The target is a bacterial ferritin-like diiron domain-containing protein.

Target sequence: MDKEKVIECLNELLENELAGVVRYSHYAFMVFGHNRIPICSWLRSQAQESLTHANQIGEHITALGGHPSLKIGSLLESNKHKINDILKESLGHETHQVSVLHKLLKMVEGKSILLEEFAREMIVDEEMHIAEVEKMIKEPK

Starting nanobody, numbered sequentially along the chain: QLQLVESGGGLVQAGGSMRLSCAASRNIVDYIVGWHRQAPGKQRELVAKIKNDITIYADSVKGRFTISRDNTKNTVYLQMNSLKVEDTAVYYCAAREIGNLKYYWGQGTQVTVSS

Co-folded model of the target and the binder:
Amino acid sequence: MDKEKVIECLNELLENELAGVVRYSHYAFMVFGHNRIPICSWLRSQAQESLTHANQIGEHITALGGHPSLKIGSLLESNKHKINDILKESLGHETHQVSVLHKLLKMVEGKSILLEEFAREMIVDEEMHIAEVEKMIKEPK
Amino acid sequence: QLQLVESGGGLVQAGGSMRLSCAASRNIVDYIVGWHRQAPGKQRELVAKIKNDITIYADSVKGRFTISRDNTKNTVYLQMNSLKVEDTAVYYCAAREIGNLKYYWGQGTQVTVSS
Repeated sequence: MDKEKVIECLNELLENELAGVVRYSHYAFMVFGHNRIPICSWLRSQAQESLTHANQIGEHITALGGHPSLKIGSLLESNKHKINDILKESLGHETHQVSVLHKLLKMVEGKSILLEEFAREMIVDEEMHIAEVEKMIKEPK
Repeated sequence: QLQLVESGGGLVQAGGSMRLSCAASRNIVDYIVGWHRQAPGKQRELVAKIKNDITIYADSVKGRFTISRDNTKNTVYLQMNSLKVEDTAVYYCAAREIGNLKYYWGQGTQVTVSS
């Protein structure tokens, strides 16, 4: 296992999760309309989940002897207020995170049971979140 | 402190059906809840997971098992149909609150599928 490259990948994941905390908190401020209350509650819970994932990643980085990044991943100032526009933006962010998680999995599978199980669990959590967002975007028939 | 209590396990013939219940000691609306199983000599594996109305299943049980929840009863169910001998295991309920690292585990319920 290339420990330095694994730490780099974990730091990319950490930076994206910290960006998720900021993004989801911001999205909750931007939602306008009569359905605001339940959507804001959901968005704030996604910020909390992103922080939970950041904490897990940070613990793995230090366990490997790495230094956890203080950088925040990509943020976007889109000025969107419609729920579906906000959800589509969040979907892009989460889809990118899943791609980085698959990169981590390839680096650690068969080499670290701990990190392999972590990567697989994170992928499941993120895919469940993506599925939830996709259902929210879809129009009922 | 969340407590989880599984029930509904037992002996069933192959091809049969069984429903497991996981009763929580408090409201679980903001929890991710799953069923895991451990067969003799094997590692514990995820069977099914539910977050709000989103469900996911292990490939080995897809189409045969259904996870569901009743938040008014603080209970999660696993409906197991078309049971196979290889489904024999101790089944565990596990839950984690969204935004929290801590997992809570039940003590497990034995499911034995005989041919």

Every structure and binding outcome here is computed rather than measured.

Problem: Does I98Y, in the nanobody's CDR3 loop, sacrifice binding strength?

Solution: Yes, predicted strength falls. In the parent, meaning the best design so far, I98 rests against the target's E49. With tyrosine there, the mutant has no reliable bound structure, perhaps because the ring is too bulky. Isoleucine stays.

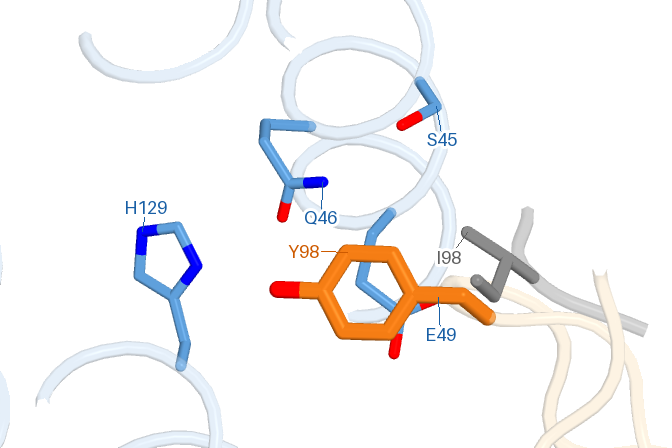
I98Y laid onto the parent's pose, with the old side chain in gray, the new one in orange, and target residues S45, Q46, E49 and H129 in blue. Only one of the repeated predictions is pictured each time, with dashes for its possible hydrogen bonds; the text counts only contacts that most of the models share.

Problem: Does the CDR3 mutant R96Q gain or lose affinity compared with the parent?

Solution: It loses a great deal of predicted affinity. R96 forms salt bridges with the target's E49 and D125, whereas the mutant cannot be placed with confidence. Glutamine is shorter and neutral, so it probably leaves these acids without the charged partner they need.

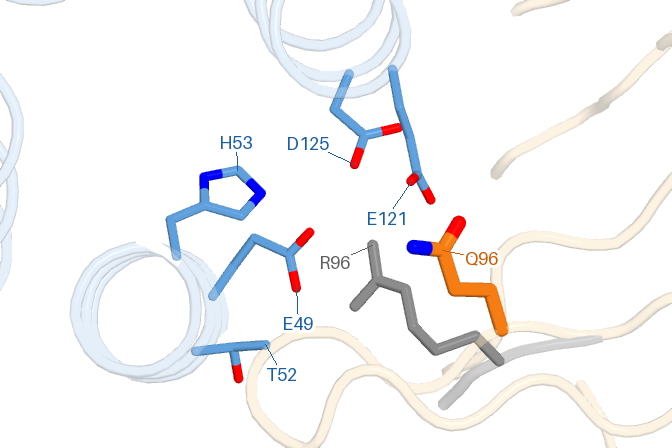
R96Q laid onto the parent's pose, near target residues E49, E121 and D125.

Problem: Does N52R, in CDR2, leave the target bound more firmly?

Solution: Yes, the modelled grip is firmer. N52 makes a hydrogen bond to the target's E132. Arginine turns that into a salt bridge and also hydrogen-bonds to the target's S45, so both its charge and its reach plausibly help. This mutant becomes the parent.

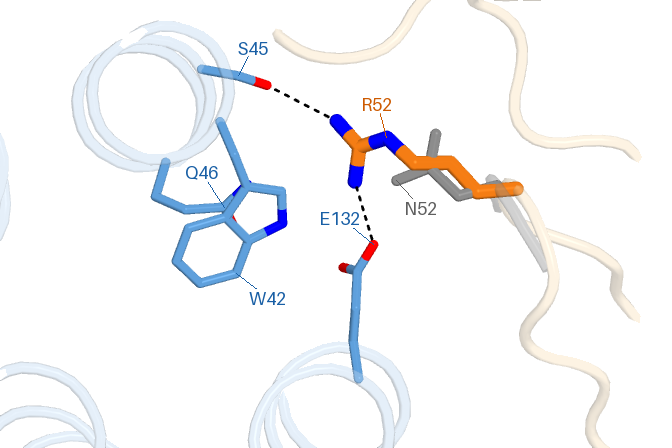
N52R with target residues W42, S45, Q46 and E132.

Problem: Before I98N goes on an order sheet, does it hurt binding?

Solution: Yes, predicted binding suffers. In this parent, I98 only grazes the target's S45 and E49, and asparagine just brushes E49. Elsewhere, the binder's D53 gains a salt bridge to target K135, but R52 loses its hydrogen bond to S45. The target's E49 also loses its salt bridge with R96 and its bond to the binder's G99 backbone. Isoleucine may help hold its neighbors in position.

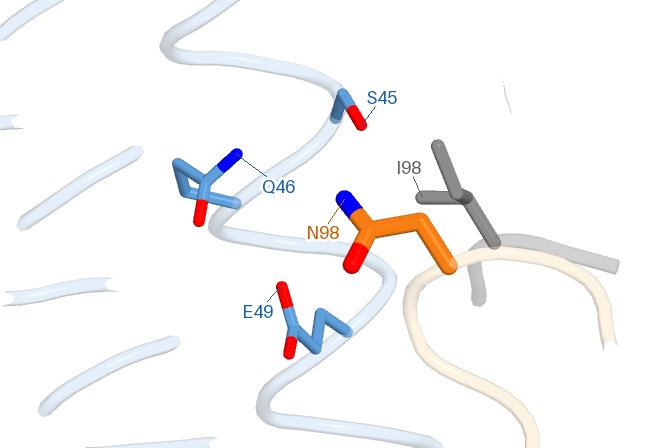
I98N with target residues S45, Q46 and E49.

Problem: What effect does I54F, in CDR2, have on affinity?

Solution: Computed affinity drops sharply. I54 nestles against M128, A131, E132 and K135 on a target helix, while the mutant finds no dependable binding position. A rigid aromatic ring probably fits this patch poorly.

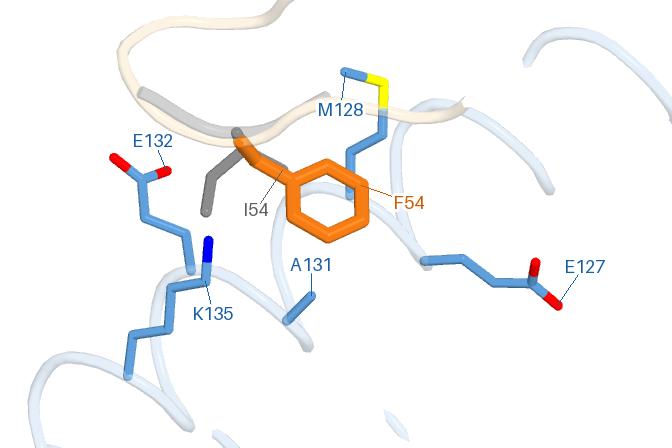
I54F with target residues M128, A131, E132 and K135.

Problem: Could N100E, in CDR3, boost binding?

Solution: No, binding is expected to stay level. N100 makes only glancing contact with the target's T52, and glutamate hydrogen-bonds to it through the backbone. Such a bond needs no particular side chain, which may be why the added charge matters little. The parent keeps N100.

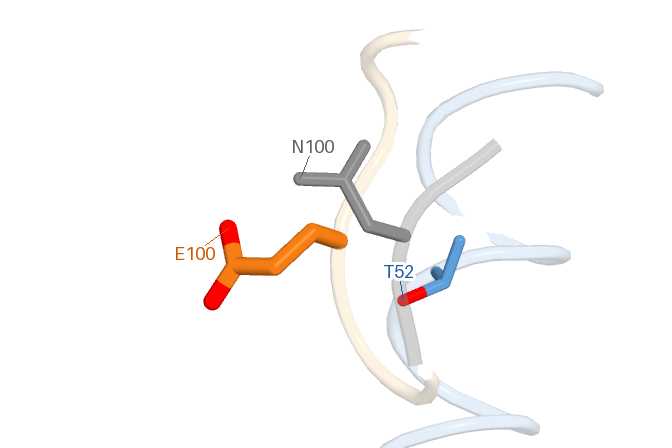
N100E with target residue T52.

Problem: Does I54Y sacrifice binding strength?

Solution: Yes, the predicted loss is large. Isoleucine's fit against the target helix from M128 to K135 gives way to an uncertain complex. Tyrosine fares like phenylalanine, suggesting that a hydroxyl cannot make up for an awkward ring.

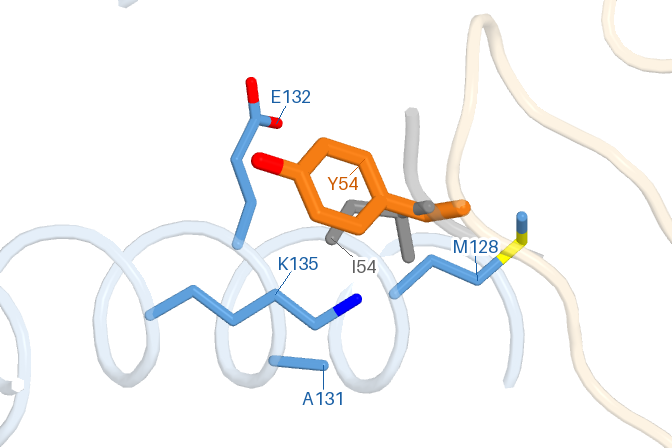
I54Y with target residues M128, A131, E132 and K135.

Problem: Does the I98K mutant gain or lose affinity?

Solution: It loses heavily in the prediction. I98 lightly touches the target's S45 and E49, and lysine might look like a natural partner for that glutamate. Yet no trustworthy bound structure emerges, so a nearby opposite charge seems insufficient reason to give up a compact nonpolar residue.

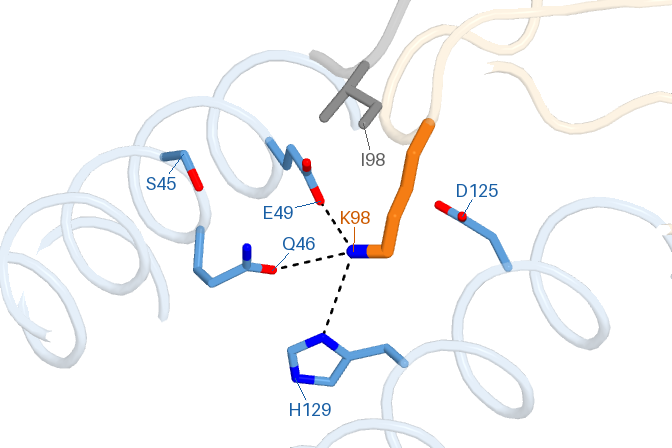
I98K with target residues S45, E49, D125 and H129.

Problem: Does I98R hold the target more firmly than the parent does?

Solution: No, the predicted hold is far weaker. Isoleucine's light contact with the target's S45 and E49 is replaced by no arrangement certain enough to read. As with lysine, a long, positive side chain appears ill suited here.

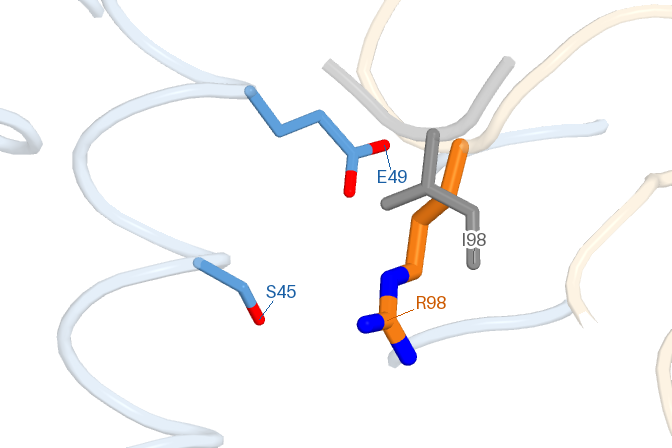
I98R with target residues S45 and E49.

Problem: Before anyone orders I54M, does it hurt binding?

Solution: Yes, modelled binding suffers badly. Methionine is hydrophobic, like the isoleucine lying against the target's M128, A131, E132 and K135, but the mutant does not settle convincingly on the target. Since a flexible chain fares as poorly as the rings, shape probably matters as well as greasiness.

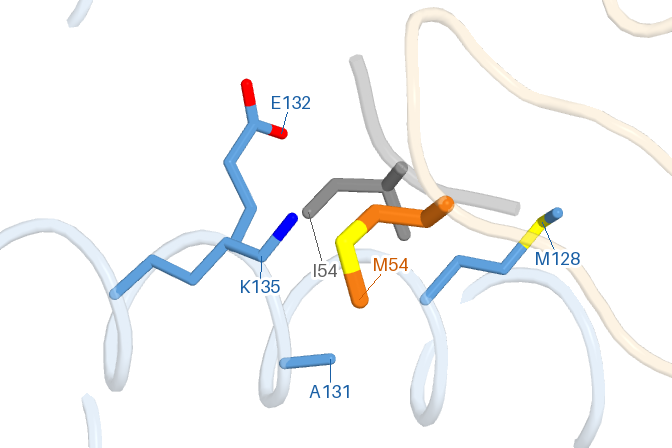
I54M with target residues M128, A131, E132 and K135.

Problem: How does I32L, in CDR1, affect affinity?

Solution: Predicted affinity decreases. I32 skims the target's E49, whereas leucine skims D125. The binder also loses the hydrogen bonds from R52 to target S45 and from the G99 backbone to target E49. Moving a side-chain branch may nudge the neighboring loops, and the swap is dropped.

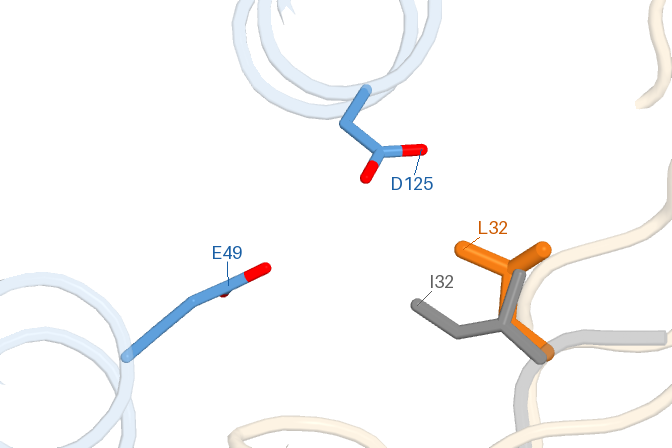
I32L with target residues E49 and D125.

Problem: Could L101A, in CDR3, boost binding?

Solution: Yes, it is predicted to boost binding greatly. Leucine leans on the target's T52 and Q56, while alanine keeps only Q56. The contacts alone do not explain the gain, though a smaller side chain may let the loop sit more comfortably on this polar surface. L101A joins N52R in the parent.

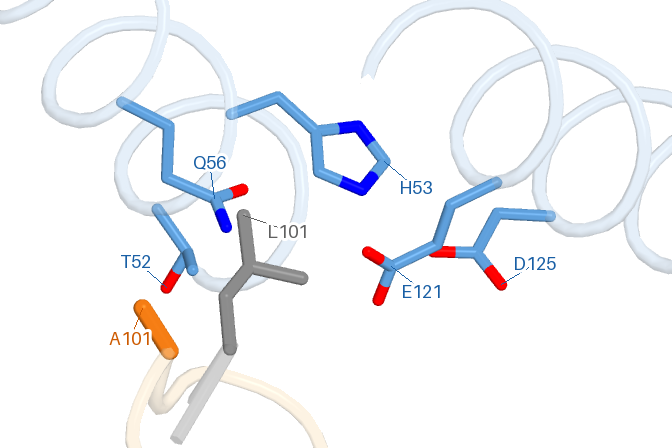
L101A with target residues T52, H53 and Q56.

Problem: Does I56Y, in CDR2, sacrifice binding strength?

Solution: No, computed strength improves. Both side chains lie against the target's V124 and M128. The partners are unchanged, but the broad ring may cover this hydrophobic patch more fully. I56Y is carried forward too.

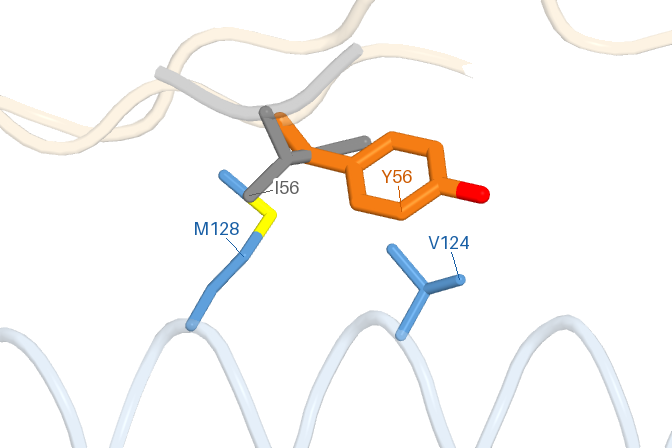
I56Y with target residues V124 and M128.

Problem: With L101A and I56Y now in the parent, does I98R gain or lose affinity?

Solution: It again loses much predicted affinity. Arginine trades isoleucine's packing against target E49 for a hydrogen bond to target S45, while R52 loses its own bond to that serine. The binder's K51 and D53 gain salt bridges to the target's E132 and K135, respectively, and D53 escapes the like charge of E132. These apparent benefits do not rescue the mutant, which suggests that isoleucine's fit counts for more.

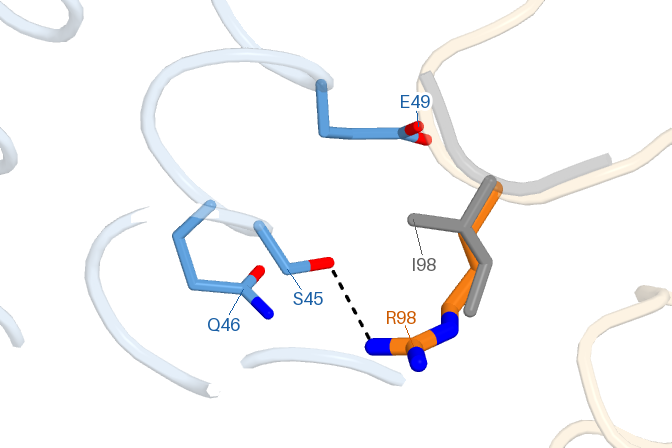
I98R with target residues S45, Q46 and E49.

Problem: Does I54V leave the target bound more firmly?

Solution: No, it is predicted to bind about as firmly. Valine preserves isoleucine's contacts with the target's M128, A131, E132 and K135. The binder's K51 adds a salt bridge to E132 and its D53 a backbone hydrogen bond to K135, without clear benefit. Valine and isoleucine both branch at the beta carbon, which may be the shape this patch accepts. The parent keeps I54.

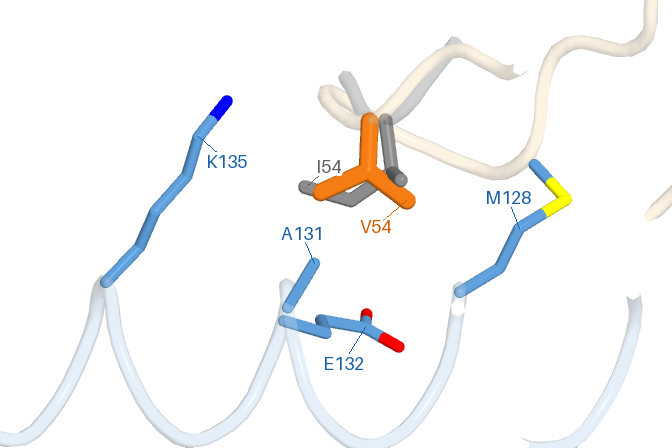
I54V with target residues M128, A131, E132 and K135.

The best design overall is N52R/I56Y/L101A. It is predicted to bind far better than the starting nanobody, and its interface is modelled with confidence.

Final sequence: QLQLVESGGGLVQAGGSMRLSCAASRNIVDYIVGWHRQAPGKQRELVAKIKRDITYYADSVKGRFTISRDNTKNTVYLQMNSLKVEDTAVYYCAAREIGNAKYYWGQGTQVTVSS

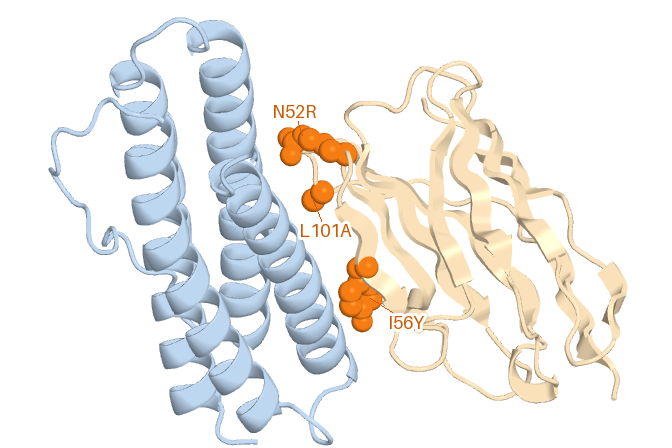
The whole final complex, with the target in pale blue, the binder in pale orange, and the N52R/I56Y/L101A side chains as orange spheres.

Against this helical surface, the predictions favor well-placed positive charges. The binder's R96 pairs with target E49 and D125, K49 with target D125, and R52 with target E132, while also reaching S45. Hydrogen bonds support them, running from the binder's G99 and N100 backbone to the target's E49 and T52 region, and from Y103 to target E121.

The nonpolar positions each favor a different shape. Binder position 54 suits isoleucine or valine against the target's M128 and A131, position 56 suits a tyrosine ring over V124 and M128, and position 101 suits a small alanine beside Q56. Isoleucine remains the preferred residue at 32 and 98 despite modest contacts, while position 100 accepts either asparagine or glutamate.

The predictions argue against replacing R96 with neutral glutamine, putting a ring or methionine at 54, or using leucine at 32. They also disfavor aromatic, polar or positive side chains at 98, however inviting the target's nearby acid looks.